The target is a bacterial DUF4325 domain-containing protein.

Target sequence: MDIQLNKLIGDRCITAEQGQKLLAEIEPRLLAGENVTIDLTGIKTLLSLFLNNAIGPLFKHFDREQLDRLLSYANPSDSQRLTLDLILKNAEAYHRNPATKKAVDDTLARILEEMNI

Starting nanobody, numbered sequentially rather than by an antibody scheme: QVQLVESGGGLVQAGGSLRLSCAVSGRLYSDHRTGWFRQAPGKEREFVATINLDGDSILYADSVKGRFTISRDTAKNMVFLQMNSLKIEDTALYYCAVLTVHFGFLGELEVRVDYWGQGTQVTVSS

Folding the sequences together gives this model.
């Protein structure tokens, strides 16, 4: 299955809602063992909030090796590739490594305790 | 658009228990958390507890650990705060909130409160 991201979302991939829209298209197919390609041609903005919602949750079901086998990205710019790799690394570590999940959750608790609101 | 409606506040004696409810209307996403904050008279609003959408990450402020329990009912889109062993210093206006927590571009953890409820008063008497 090939997804043209600019046709599904537009050229600016920014919001959590947009990320969930992509996840809804790809997650059922990936769970069924189908190969999916996301084509990044024409994407001008690719923010971490979008990516955290689009691909991060997949690590609840897949390790990195499984996901790399089923899901691919066509035509990323060099900066988009670096962004994808970082988001994938952090999401994998959080969802698949209990020690990392605990460390991140402990950091979040400290941030929340220190917030002035 | 998300709306939050708290209920369950009231007057309770020290050592007693109370259960707060938060009805969430609107759509939440995978990087959202629902939580409770509180504001005592003359103080800043402070974190109490938070739970993620899946329920597998639950955090508490140190001051309430072991006494308060946050939970959710996904079918009813409700979040609860069970407050046990209440103390006079727990007296506050309790707010339900929705937060966004995600990894930033450089891998940093970014936290923002997106929506607040109106608050429900909890008063603990001796």
């Amino acid at each position: 299955m090939d997804i043209q991201l600019n046709k599904l979302i537009g050229d600016r991939c920014i919001t959590a809602e947009q990320g969930q829209k992509l996840l809804a298209e790809i997650e059922p197919r990936l769970l069924a063992g189908e190969n999916v390609t996301i084509d990044l041609t024409g994407i001008k903005t690719l923010l971490s909030l979008f990516l955290n919602n689009a691909i991060g949750p997949l690590f609840k079901h897949f390790d990195r090796e499984q996901l790399d086998r089923l899901l691919s990205y066509a035509n990323p710019s060099d900066s988009q590739r670096l962004t994808l790799d970082l988001i994938l690394k952090n999401a994998e570590a959080y969802h698949r490594n209990p020690a990392t999940k605990k460390a991140v959750d402990d950091t979040l608790a400290r941030i929340l305790e220190e917030m002035n609101i | 658009q998300v709306q939050l409606v708290e209920s369950g506040g009231g007057l309770v004696q020290a050592g007693g228990s109370l259960r707060l409810s938060c009805a969430v209307s609107g759509r939440l996403y995978s990087d959202h958390r629902t939580g409770w904050f509180r504001q005592a008279p003359g103080k800043e609003r402070e974190f109490v507890a938070t739970i993620n959408l899946d329920g597998d990450s639950i955090l508490y402020a140190d001051s309430v650990k072991g006494r308060f329990t946050i939970s959710r009912d996904t079918a009813k889109n409700m979040v609860f705060l069970q407050m046990n062993s209440l103390k006079i210093e727990d007296t506050a206006l309790y707010y339900c909130a929705v937060l966004t927590v995600h990894f930033g571009f450089l891998g940093e953890l970014e936290v923002r409160v997106d929506y607040w409820g109106q608050g429900t008063q909890v008063t603990v008497s001796s």

All structures and binding outcomes described here are computational predictions, not measurements.

## Mutant 1: D54Q

D54Q, in the binder's CDR2, is predicted to weaken binding. The aspartate forms a salt bridge with target K60, whereas the neutral glutamine only grazes that lysine. Losing the charge pair probably accounts for the decline, and the starting design is retained.

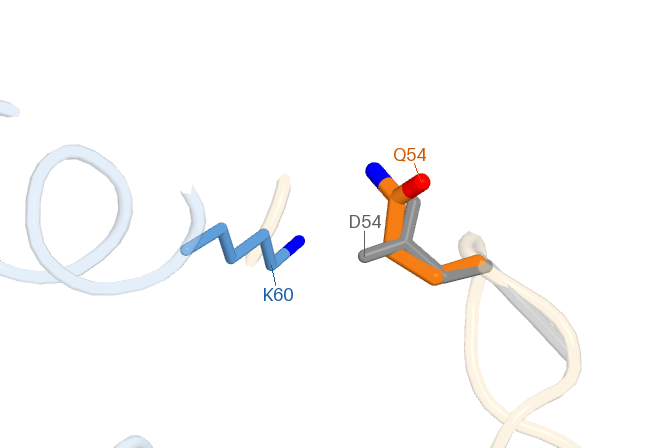
D54Q is shown beside target K60, with the old side chain gray, the new one orange and the target residue blue. These views use one predicted model apiece and draw its polar contacts as dashes; a bond that most other predictions lack is treated as absent in the text.

## Mutant 2: D54E and L109Y

With D54E in CDR2 and L109Y in CDR3, predicted affinity rises. Glutamate preserves the salt bridge to target K60, while the larger tyrosine keeps leucine's contacts with target L108 and I111 but loses V104. The binder also repositions: its Y29 leaves target A16, E17 and Q20, and its D31 and H102 form hydrogen bonds to Q20. Neither mutation can be credited alone, and both are carried forward.

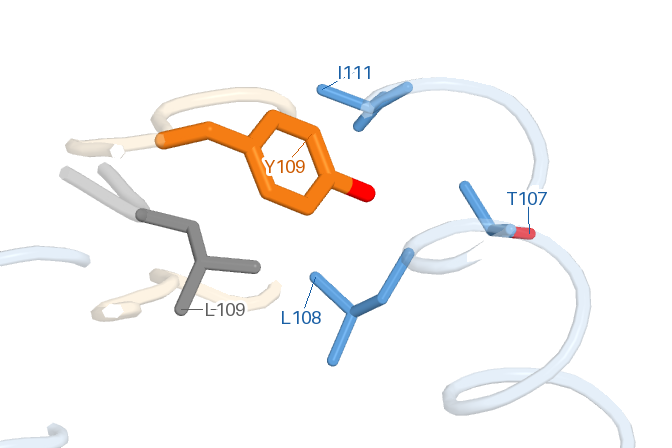
L109Y is shown with target T107, L108 and I111, the old binder superimposed on the new pose.

## Mutant 3: F105E

The CDR3 mutation F105E comes out behind the best design so far in the prediction. The phenylalanine lies against target N52, I87, N90, A91 and Y94, whereas glutamate, in a shifted pose, meets S48 and L86. A carboxylate is probably a poor substitute for a ring on that partly hydrophobic surface, and F105 stays.

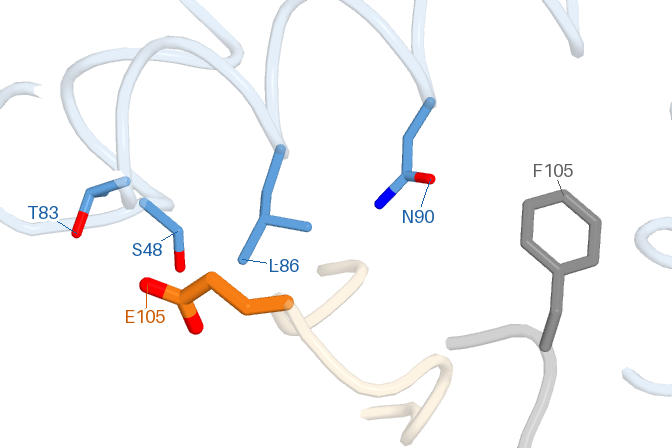
F105E is shown with target S48, T83, L86 and N90, the old binder superimposed on the new pose.

## Mutant 4: H102S, F103P, F105P and L106G

Combining H102S, F103P, F105P and L106G in CDR3 makes predicted affinity fall sharply. The original residues reach target A16, Q20, L86 and Y94, among others, and make backbone hydrogen bonds to S48 and N52. The mutant cannot be placed reliably on the target and is dropped. Smaller side chains and a loop reshaped by prolines and glycine could both contribute.

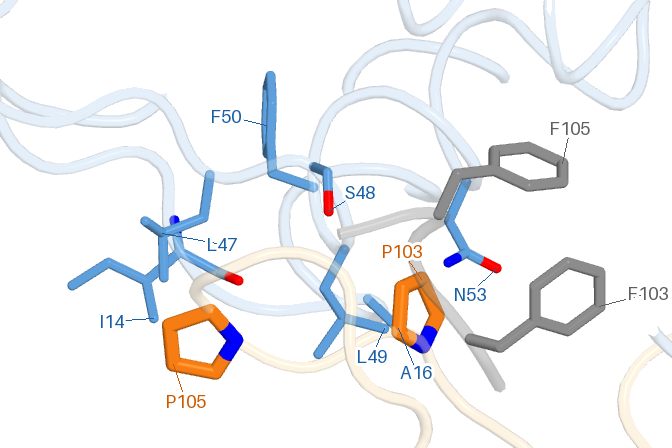
F103P and F105P are overlaid on the earlier pose, with target I14, A16, L47, S48, L49, F50 and N53.

## Mutant 5: F105R and Y109R

The modelled interface deteriorates greatly with F105R and Y109R. The pose changes, and binder R105 finds no lasting partner in place of the ring's broad contact. Binder R109 rests on target V104 and I111, hydrophobic residues that offer nothing to balance its charge. Either change may be costly, and neither is kept.

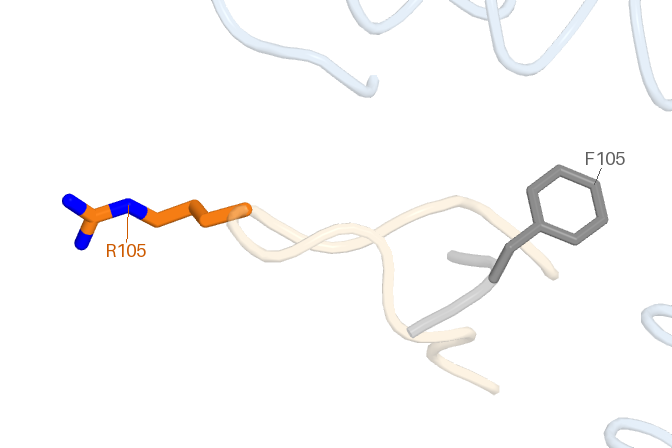
F105R is shown with the old binder superimposed on the new pose and no target residue near enough to draw.

## Mutant 6: G104D and V111I

Predicted affinity is much lower with the CDR3 pair G104D and V111I. Isoleucine extends valine's contact with target M115 to L108, I111 and L112. Aspartate presses against target S48, which glycine only brushed, while binder L106 loses its backbone hydrogen bond to S48 and binder F103 leaves target Y94. Crowding within the loop may outweigh the added packing, although the effects are not separated. The pair is discarded.

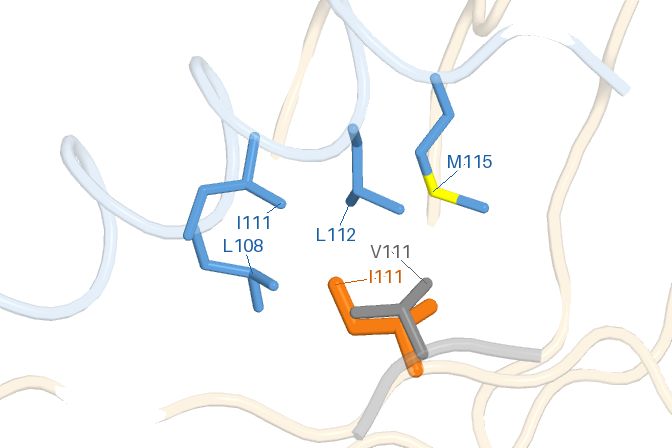
V111I is shown with target L108, I111, L112 and M115.

## Mutant 7: L106T

L106T, also in CDR3, is predicted to strengthen binding. Leucine contacts target S48 and L86 and bonds to S48 through its backbone, whereas the smaller threonine hardly reaches either. Elsewhere, binder R33 gains target L108 and binder Y109 gains V104 and T107, but binder E108 loses hydrogen bonds to S48 and L49. This mixed exchange does not clearly explain the gain. T106 joins the best design so far.

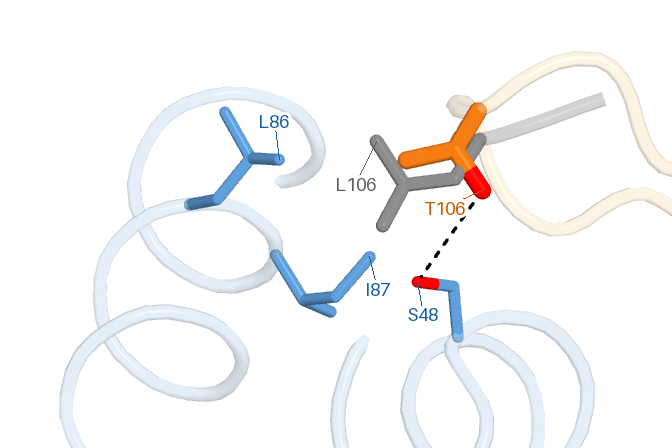
L106T is shown with target S48, L86 and I87.

## Mutant 8: D31S and Y109L

D31S in CDR1, together with the reversion Y109L, comes out ahead in the prediction. Position 31 trades a hydrogen bond to target Q20 for side-chain and backbone bonds to N53. Leucine adds target L108 to the tyrosine's contacts with V104, T107 and I111, consistent with an aliphatic side chain suiting this helix face. As the pose shifts, binder Y29 returns to target A16, E17 and Q20, and binder F105 now lies on L47 and T83. Both mutations are kept, their separate contributions unknown.

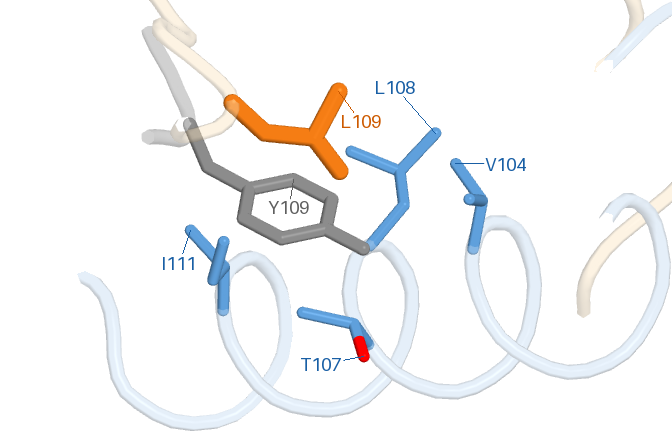
Y109L is shown with target V104, T107, L108 and I111, the old binder superimposed on the new pose.

## Mutant 9: V101I

Predicted affinity falls with V101I in CDR3. Both side chains contact target L108, so the contacts do not explain the loss. There may be little room for the extra carbon, and valine is retained.

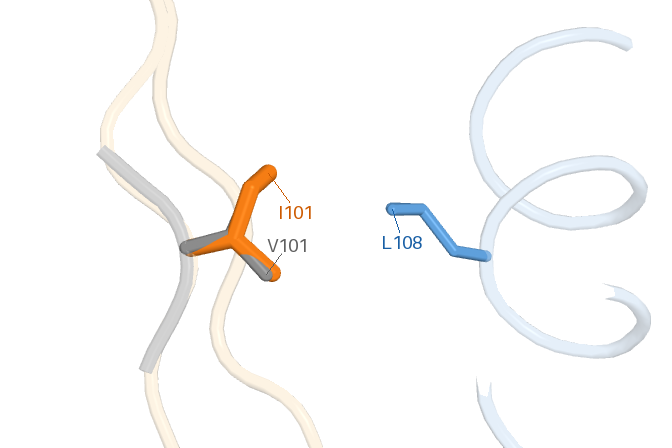
V101I is shown beside target L108.

## Mutant 10: Y29K, S31N, F105S and V111W

Y29K and S31N in CDR1, with F105S and V111W in CDR3, are predicted to weaken binding severely. No dependable pose emerges, and the set is abandoned. It removes rings from the target patches around A16 and L47, alters a hydrogen-bonding partner of N53, and puts a bulky indole where valine met L108 and I111. The loss cannot be assigned to any one change.

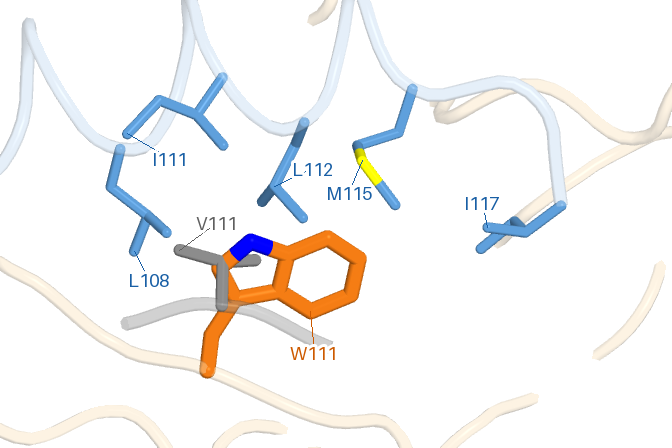
V111W is shown with target L108, I111, L112, M115 and I117.

## Mutant 11: E54Q

E54Q leaves predicted affinity essentially unchanged. Glutamine gives up the salt bridge and makes only marginal contact with target K60. Since a similar loss is unfavorable in the starting design, the value of this charge pair seems to depend on the acid's length or its surroundings. The best design so far keeps E54.

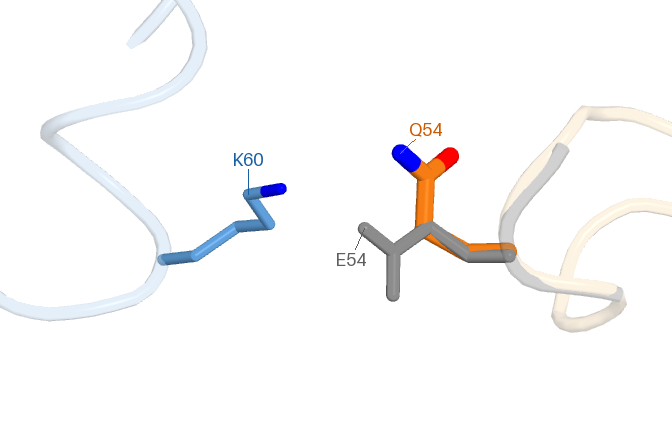
E54Q is shown beside target K60.

## Mutant 12: S31H, D56S, S57G and F103Y

A mutant spanning all three loops, with S31H, D56S, S57G and F103Y, comes out far behind in the prediction. Histidine contacts target Q20 instead of bonding to N53, and CDR2 loses its hydrogen bonds to K101 and D105. In the altered pose, tyrosine sits at target N52 and P57, away from phenylalanine's site among N90, Y94 and V104. Its hydroxyl may fit that site poorly, but several anchors disappear together. None of the mutations is kept.

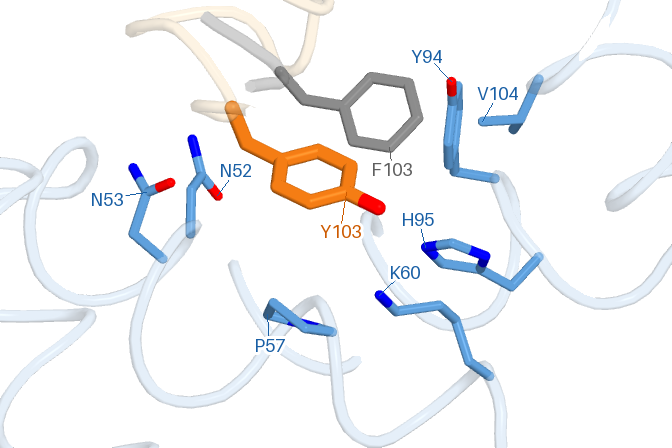
F103Y is shown with target N52, N53, P57, K60, Y94, H95 and V104.

## Mutant 13: H102Y and F103A

With H102Y and F103A in CDR3, the modelled interface deteriorates markedly. The binder shifts, and position 102 moves from target S48, L49 and N52 to A16. Alanine touches target N52 and bonds to N53 through its backbone, but a methyl group presumably cannot replace the ring against N90, Y94 and V104. Both mutations are rejected.

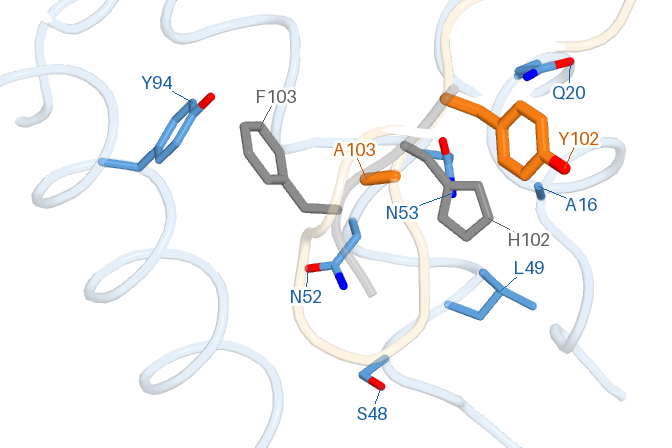
F103A and H102Y are shown with target A16, Q20, S48, L49, N52, N53 and Y94.

## Mutant 14: F103P and V111L

Predicted affinity falls steeply with F103P and V111L. The binder has no reliable placement, so new contacts cannot be read. Proline removes the aromatic ring and constrains a backbone that had bonded to target N52. This seems more disruptive than enlarging the valine beside target L108 and I111, though neither change is tested alone. The best design so far stands.

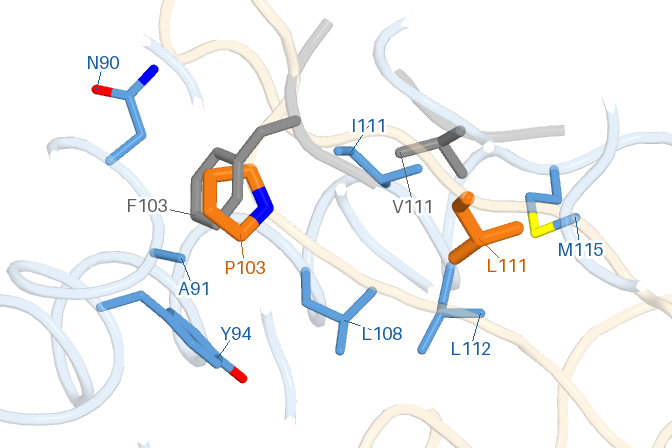
F103P and V111L are shown with target N90, A91, Y94, L108, I111, L112 and M115.

## Mutant 15: S30D, E54D, I58L and F105E

When S30D, E54D, I58L and F105E are combined, the modelled interface improves. In CDR1, D30 loses serine's side-chain bond to target N53 but keeps the backbone bond, touches P57 and joins binder D54 in pairing with K60. L58 in CDR2, like the isoleucine before it, has no persistent target contact. Binder E105 exchanges packing against target L47 and T83 for hydrogen bonds to the side chain and backbone of S48.

F105E alone is unfavorable in mutant 3, where the ring occupies a broader site, so there may be less to lose here. The other mutations could also be offsetting a cost. All four are carried forward.

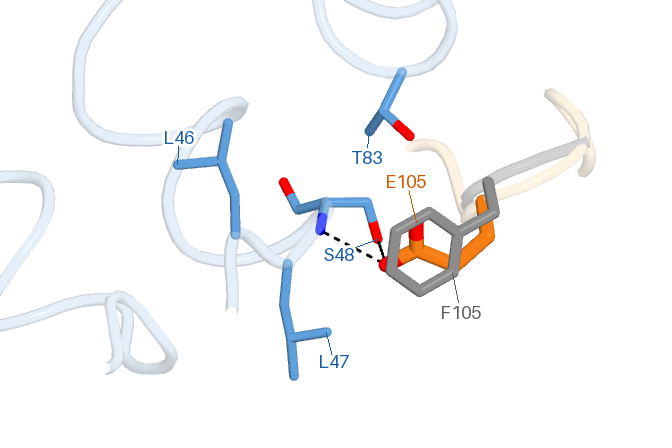
F105E is shown with target L46, L47, S48 and T83.

## The resulting design

Mutant 15 is the best design overall, with predicted affinity far higher than at the start. Its net mutations are S30D, D31S, I58L, F105E and L106T.

Final sequence: QVQLVESGGGLVQAGGSLRLSCAVSGRLYDSHRTGWFRQAPGKEREFVATINLDGDSLLYADSVKGRFTISRDTAKNMVFLQMNSLKIEDTALYYCAVLTVHFGETGELEVRVDYWGQGTQVTVSS

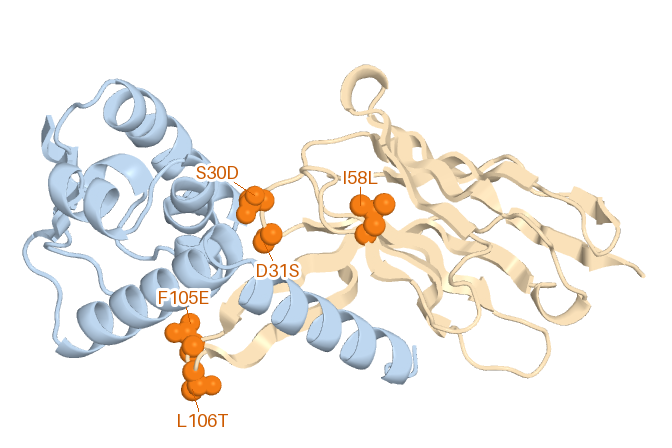
The final complex is shown with the target pale blue, the binder pale orange and side chains that differ from the start as orange spheres.

The predictions favor a binder that covers the hydrophobic face of the target helix from V104 to L112 with moderately sized aliphatic residues, here L59, V101, L109 and V111. Framework aromatics F37, F47 and W116 extend this cover over target L112 and I117. Phenylalanine appears to suit binder position 103, against target N90, Y94 and V104: every mutant replacing it comes out far behind, although each also carries other changes. Binder Y29 supplies another ring, against target A16, E17 and Q20.

Around this core, the favored design uses small polar or acidic residues. Binder D30 and S31 bond to target N53, D30 and D54 pair with K60, D56 and S57 engage K101 and D105, and E105 bonds to S48. Threonine is preferred over leucine at binder position 106.

The predictions disfavor isoleucine at binder position 101, and a charge at 105 when it displaces a well-packed ring. They also disfavor combinations that put prolines into CDR3, aspartate at 104, arginine at 109 or a residue larger than valine at 111.